# Editing a minibinder against Ferritin A

The target is Ferritin A from Bacteroidales: MDKRIENAMNELINTEIWSTGLYLSLQVYFEDERLPILSSWLNSQAQDNMNKVYQMMNRICHDGGCVVINEMKRDTHEWTTPLNALNELLEHEQYISRQVNTFLILCWNVSMSFHSFISGLYADRIYVSTAFMELLRILAKENERKLPYF

The starting binder is: MAKKFKPDDLGDYSIEDYIEVLMEAKKNPKKLSPEAVAALFKMYIEGYTEEEVEKEYEKRKKR

The predicted pose of the binder on its target:
Amino acid sequence: MDKRIENAMNELINTEIWSTGLYLSLQVYFEDERLPILSSWLNSQAQDNMNKVYQMMNRICHDGGCVVINEMKRDTHEWTTPLNALNELLEHEQYISRQVNTFLILCWNVSMSFHSFISGLYADRIYVSTAFMELLRILAKENERKLPYF
Amino acid sequence: MAKKFKPDDLGDYSIEDYIEVLMEAKKNPKKLSPEAVAALFKMYIEGYTEEEVEKEYEKRKKR
């Protein structure tokens, strides 16, 4: 297995594990806020994130690489406002989108087999991530305007 | 009124727009569109609960 692809895929695995924790934390938060449909959606996203982790782990193992799971730091962030929750989610989605795009470029230059694998794995996320980030950015800006500093 | 959600219109959503979003979300809660997700977050920020919107829907459905 190409070492550049192995390293980048291990980075993405660890990002998705952290992402799962974020989505589960948000799921609990919105369940407490009496938004059960949104809470259920966040749980489903957490499950999709872990499914991507398992698929990437299996691919590394089948191609003779080594999976590396990093120490996960506890995040005790408390969302005191809806904007804090939305901004953290938006920043995270932007980070993953950049990471996946950078990895796809690497795969394009090194291995079309891995390019096809990652493209297929993240096909559903490309659609959701693009529209989701745009809508979240609009919502965050609208609420900043409605809450002017005195 | 069945309006297609647009980024520029998110600040002016009516209660009827939110009802429409909830009705679509209930058909397939595991597969929400990006527009539905954003509308649900916006609904929360504006202080509406899913229960409040559902009660309004039931009132209209029974008329």

Every structure described here, and every gain, loss or neutral effect, is a computational estimate rather than a measurement.

## Phenylalanine 5 to isoleucine, methionine 23 to alanine, alanine 36 to glycine

Would these edits hurt how the binder sticks to the target?

No, they are predicted to have no real effect. None of these positions touches the target steadily before or after, which may explain the tolerance despite a shift in pose. The starting design stays.

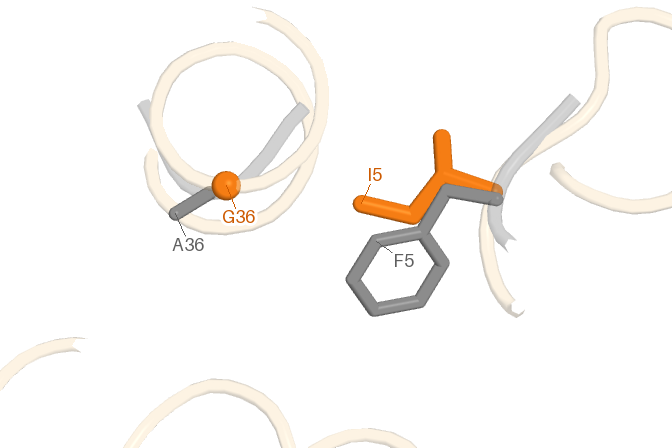
Phenylalanine 5 to isoleucine and alanine 36 to glycine, with old side chains gray and new ones orange; target residues, blue in close-ups, are too distant to appear here. Throughout, dashed lines are the polar contacts of just the one model drawn; the description keeps to bonds found in a majority of the models.

## Phenylalanine 41 to alanine

What does this edit do to affinity?

Predicted affinity decreases, so phenylalanine stays. From the binder's second helix, its ring nestles among the target's Phe30, Leu38, Leu86, Leu89, Phe132 and Leu136. The alanine version cannot be placed reliably, probably because a methyl group leaves this hydrophobic pocket largely empty.

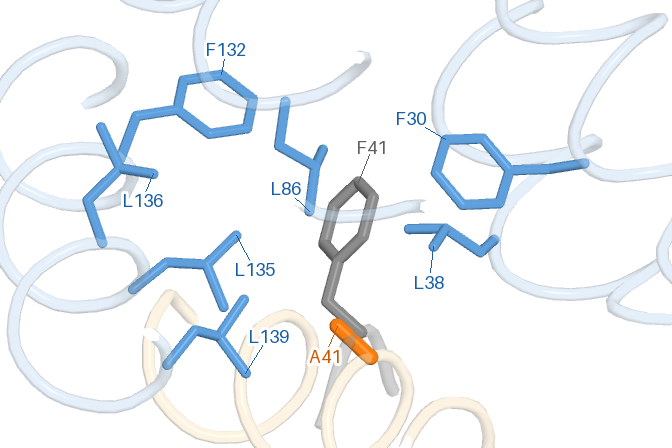
Phenylalanine 41 to alanine, among the target's Phe30, Leu38, Leu86 and Phe132.

## Leucine 10 to aspartate

Imagine the starting design with only this edit. How would its affinity compare?

It is predicted to be higher, making this the best design so far. The loop's leucine rests on the target's Leu135, whereas aspartate grazes its Lys141 and Arg145. The pose shifts, bringing the binder's Pro34 against the target's Tyr127 and Thr130. A negative charge plausibly suits the positive neighbors, though the repositioning may matter as much.

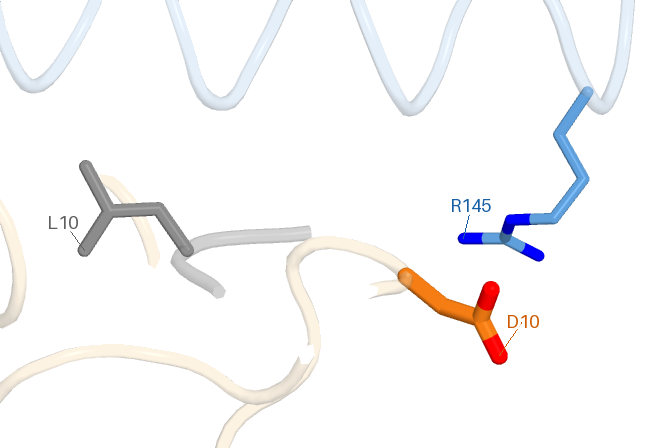
Leucine 10 to aspartate near the target's Arg145, with the old binder laid onto the new pose.

## Tyrosine 13 to isoleucine, leucine 40 to methionine, isoleucine 45 to tryptophan

Would this combination weaken binding?

Yes, it is predicted to hurt badly and is dropped. Beforehand, the binder's Tyr13 meets the target's Ile138, Leu40 meets its Leu38, and Ile45 its Leu86 and Leu139. Afterward, no dependable arrangement emerges. Tryptophan may be too bulky, but this round cannot separate the edits.

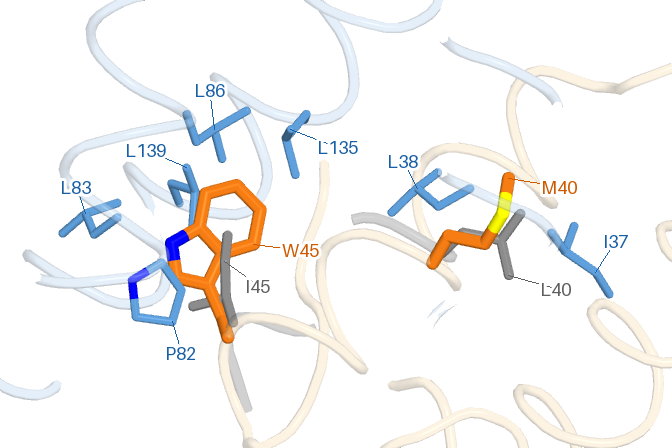
Isoleucine 45 to tryptophan and leucine 40 to methionine, overlaid on the earlier pose near the target's Leu38, Leu86 and Leu139.

## Lysine 6 to tyrosine, phenylalanine 41 to isoleucine, lysine 42 to aspartate

How does affinity respond to these edits?

Computed affinity decreases, and none is kept. Isoleucine reaches less of the pocket, losing the target's Phe30, Trp41, Leu89 and Phe132. Aspartate gives up the salt bridge from the binder's Lys42 to the target's Glu142. Either loss could contribute, while position 6 makes no lasting contact in either form.

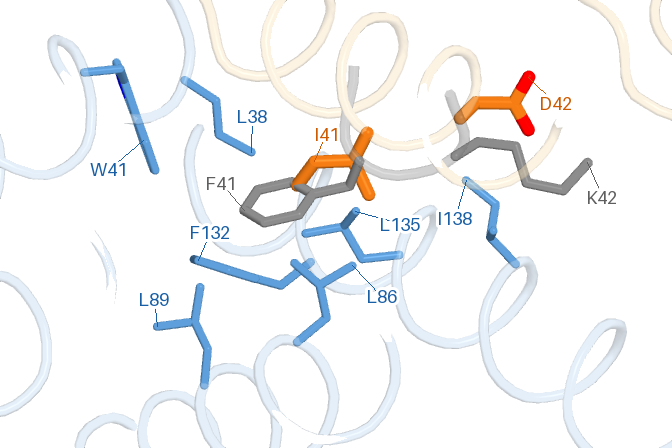
Phenylalanine 41 to isoleucine and lysine 42 to aspartate, with the target's Leu38, Trp41, Leu86 and Ile138.

## Proline 7 to lysine, methionine 43 to valine, tyrosine 44 to alanine

How would a version with these edits compare with the best design so far?

It has higher predicted affinity, and all three carry forward. Alanine 44 keeps contact with the target's Phe30 and Leu35 but gives up tyrosine's hydrogen bond to its Tyr29. Position 7 leaves the target's Ile138, and position 43 still only brushes its Leu35. The binder's Glu50 gains a hydrogen bond to the backbone of the target's Leu38. Closer seating is possible, but no single edit can take the credit.

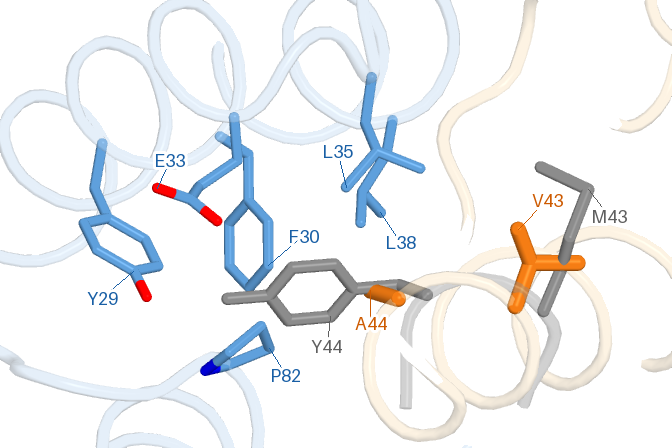
Tyrosine 44 to alanine and methionine 43 to valine, beside the target's Tyr29, Phe30 and Leu35.

## Lysine 30 to leucine, serine 33 to tryptophan, lysine 42 to arginine

Would these edits loosen the binder's hold?

Yes, severely, according to the prediction, so they are discarded. The binder's loop residues Lys30 and Ser33 skim the target's Ser44 and Tyr127, while Lys42 pairs with its Glu142. The edited binder has no trustworthy placement. Arginine preserves the charge, so the new hydrophobic loop residues are suspects, but the cause is unresolved.

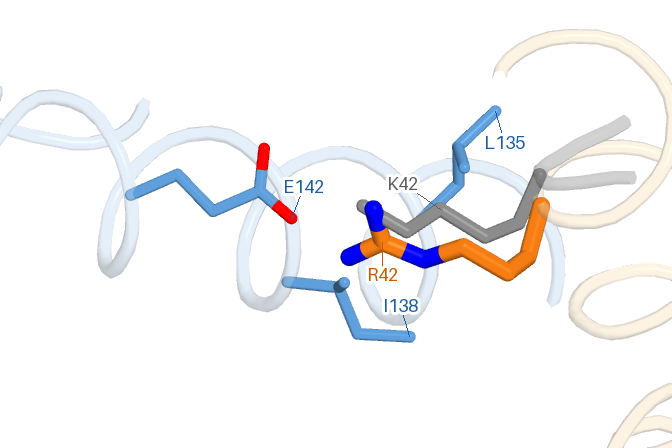
Lysine 42 to arginine, overlaid on the earlier pose by the target's Leu135, Ile138 and Glu142.

## Tyrosine 13 to methionine, lysine 30 to tyrosine, lysine 31 to leucine

What effect do these loop edits have on affinity?

Predicted affinity falls sharply, and they are set aside. The binder's Tyr13 and Lys31 lie against the target's Ile138 and Tyr127, respectively, with Lys30 near its Ser44. The replacements yield no convincing complex, suggesting that these loops help position the binder.

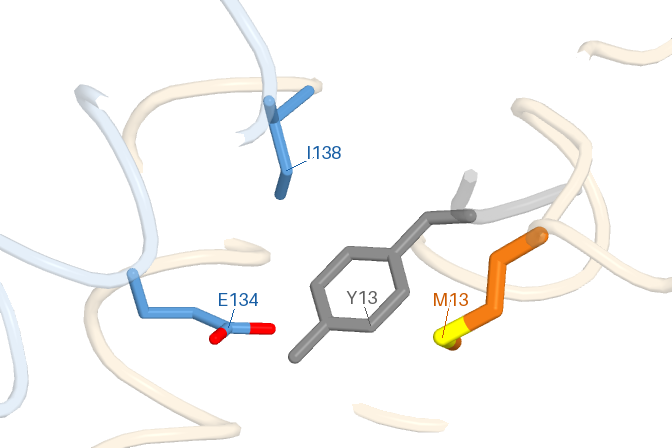
Tyrosine 13 to methionine, overlaid on the earlier pose by the target's Glu134 and Ile138.

## Isoleucine 45 to alanine

Suppose only this residue changes. How would affinity compare?

It is predicted to be far lower, so isoleucine stays. This second-helix residue covers the target's Leu83, Leu86 and Leu139. With alanine the binder's placement becomes uncertain, probably because so short a side chain cannot cover the leucine patch.

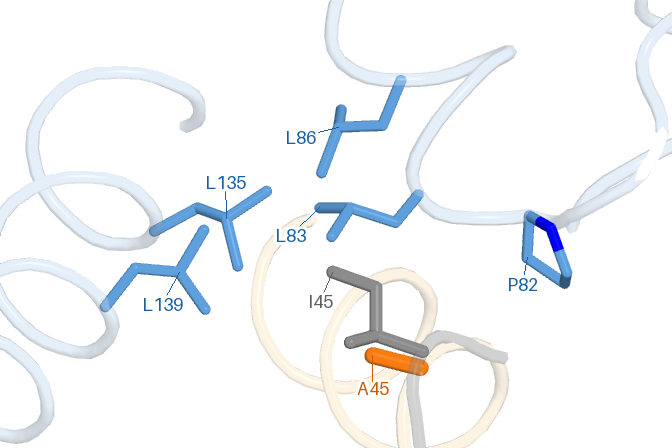
Isoleucine 45 to alanine, overlaid on the earlier pose by the target's Leu83, Leu86 and Leu139.

## Alanine 25 to tyrosine, lysine 30 to glycine, valine 43 to methionine

Would this set hurt binding?

No, it is predicted to help, and it becomes the best design so far. In the first helix, tyrosine presses on the target's Ile37, which alanine hardly reaches. Glycine drops a faint contact with the target's Ser44, and the restored methionine still grazes its Leu35. Covering a hydrophobic residue with a ring may help, although the binder's Lys26 and Leu40 lose contact with that isoleucine and no edit is tested alone.

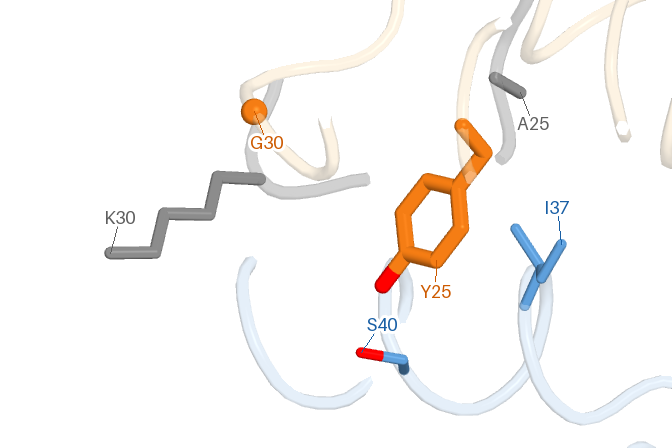
Alanine 25 to tyrosine and lysine 30 to glycine, with the target's Ile37 and Ser40.

## Glutamate 35 to glutamine, isoleucine 45 to alanine, glutamate 46 to histidine

What happens to affinity with these second-helix edits?

Modelled affinity drops steeply, and they are rejected. Histidine turns a like-charge encounter with the target's Glu142 into a hydrogen bond, and position 35 stays out of steady contact. Alanine, however, scarcely reaches the target's Leu83 and Leu86. Given its effect alone, lost packing probably outweighs the friendlier polar contact.

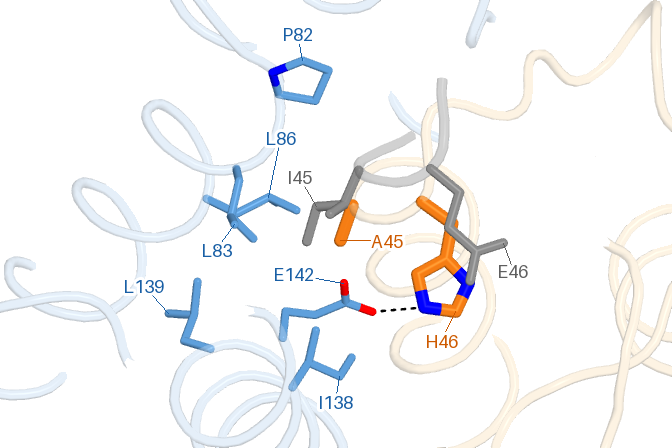
Isoleucine 45 to alanine and glutamate 46 to histidine, with the target's Leu83, Leu86 and Glu142.

## Aspartate 10 to tryptophan, serine 33 to tyrosine, leucine 40 to valine

Picture the best design so far with these edits. Where would its affinity stand?

It is predicted to be much lower, so they are not kept. Position 10 moves from near the target's Arg145 onto its Ile138, which the binder's Tyr13 loses. Position 33 no longer brushes the target's Tyr127, and valine still meets its Leu38. Tryptophan may displace a useful contact, though the other edits could contribute.

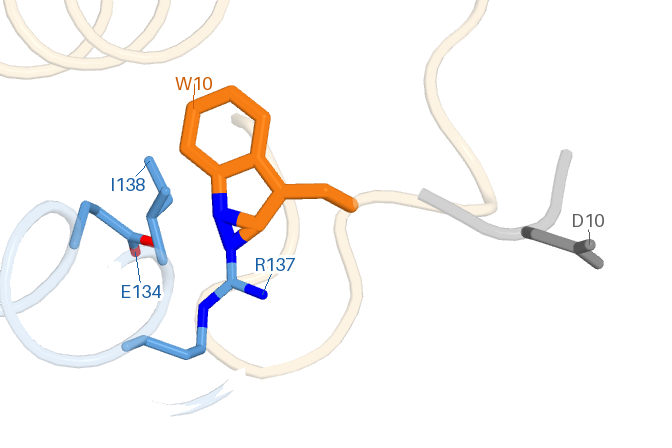
Aspartate 10 to tryptophan near the target's Glu134, Arg137 and Ile138, with the old binder laid onto the new pose.

## Lysine 31 to phenylalanine, valine 37 to leucine, alanine 44 to valine

Would binding suffer from these edits?

Yes, it is expected to weaken, and they are dropped. Phenylalanine keeps contact with the target's Tyr127, leucine adds its Val128, and valine trades its Phe30 for Pro82 and Leu86. Meanwhile, the binder's Leu32 loses its backbone hydrogen bond to the target's Tyr127. The added bulk may disturb the fit.

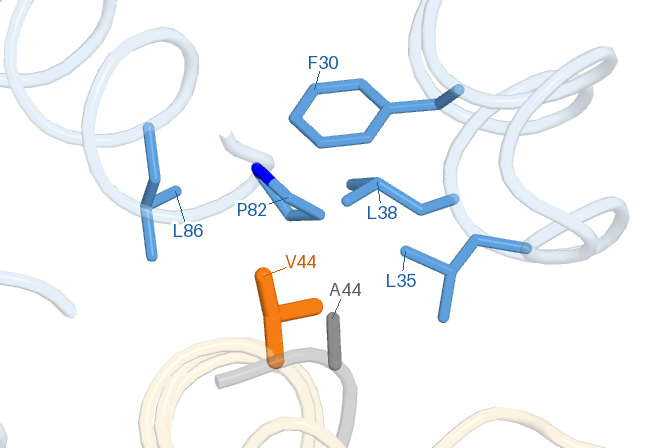
Alanine 44 to valine, among the target's Phe30, Leu35, Pro82 and Leu86.

## Proline 34 to leucine, valine 37 to tryptophan, alanine 44 to methionine

How do these edits affect affinity?

Predicted affinity decreases greatly, and none survives. The binder's Pro34 and Val37 together cover the target's Trp41, Tyr127, Thr130 and Ala131, while Ala44 meets its Phe30 and Leu35. With all three enlarged, no reliable complex is found, suggesting that this helix face has little spare room.

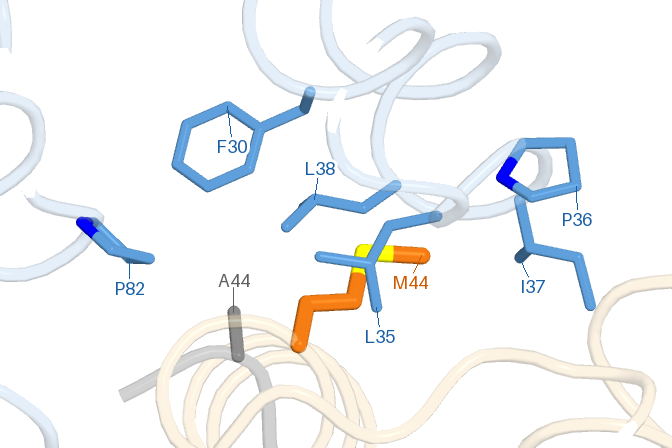
Alanine 44 to methionine, overlaid on the earlier pose by the target's Phe30, Leu35 and Pro82.

## Tyrosine 25 to leucine, lysine 31 to methionine, alanine 44 to tyrosine

If only these residues differ from the best design so far, how does affinity compare?

It is computed to be far lower, and the edits are discarded. The outgoing residues touch the target's Ile37, Tyr127, Phe30 and Leu35, and the variant cannot be placed with confidence. Tyrosine 44 is accommodated in the starting design, so any crowding probably depends on the surrounding sequence.

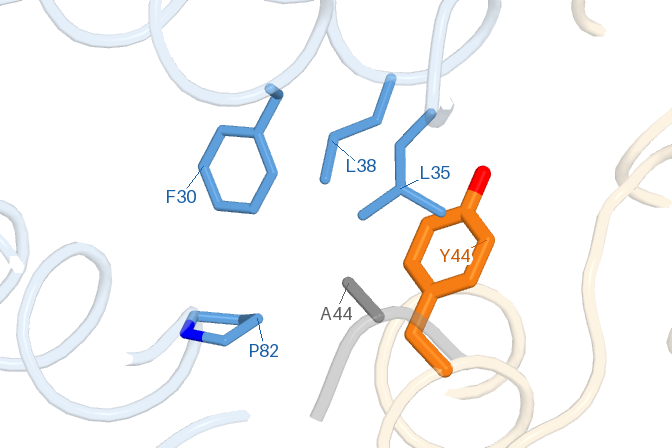
Alanine 44 to tyrosine, beside the target's Phe30, Leu35, Leu38 and Pro82.

## Aspartate 8 to asparagine, tyrosine 25 to alanine, alanine 44 to valine

Would these edits make the binder stick less well?

Yes, a large loss is predicted, so they are left behind. Position 8 makes no steady contact, and alanine 25 still touches the target's Ile37. Valine again exchanges the target's Phe30 for Pro82 and Leu86, and the binder's Leu32 again loses its hydrogen bond. The repetition casts suspicion on valine without isolating it.

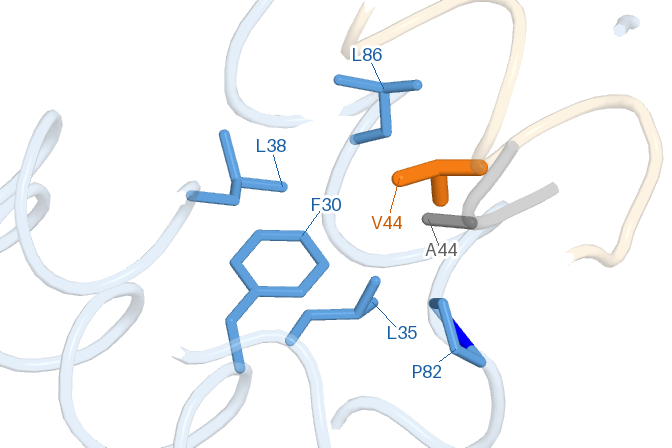
Alanine 44 to valine, with the target's Phe30, Leu35, Pro82 and Leu86.

## Tyrosine 25 to asparagine, lysine 31 to tyrosine, glutamate 50 to valine

What is this combination's effect on affinity?

Predicted affinity falls a long way, and the edits are not adopted. In the binder's third helix, Glu50 hydrogen-bonds to the backbone of the target's Ile37 and Leu38, which valine's side chain cannot do. The pose shifts and position 31 leaves the target's Tyr127, while asparagine still meets its Ile37. The lost hydrogen bonds are a plausible contributor.

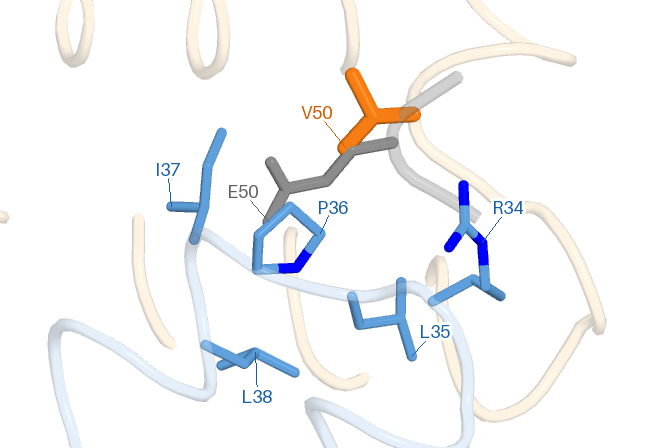
Glutamate 50 to valine, beside the target's Arg34, Pro36, Ile37 and Leu38.

## What does this target want from a binder?

The best design overall, predicted to bind far better than the start, is: MAKKFKKDDDGDYSIEDYIEVLMEYKKNPGKLSPEAVAALFKMAIEGYTEEEVEKEYEKRKKR

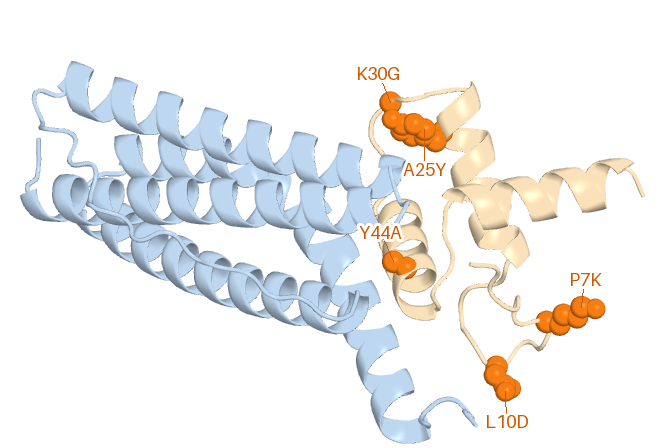
The final complex, with the target pale blue, the binder pale orange and side chains that differ from the start as orange spheres.

This design carries proline 7 to lysine, leucine 10 to aspartate, alanine 25 to tyrosine, lysine 30 to glycine and tyrosine 44 to alanine.

The predictions favor a binder whose second helix carries the interface, with aromatic Phe41 in the hydrophobic pocket and branched Ile45 on the leucine patch. Single edits support both, along with Asp10 near the target's positive residues.

Combined edits give weaker support for compact residues at binder positions 34, 37 and 44, and for Tyr13 and Tyr25 against the target's Ile138 and Ile37. They also favor keeping the binder's polar links: Lys42 to the target's Glu142, the Leu32 backbone to its Tyr127, and Glu50 to its backbone.

The predictions argue against shrinking binder positions 41 or 45 and, more tentatively, against crowding the second helix or adding large hydrophobic residues to the loops.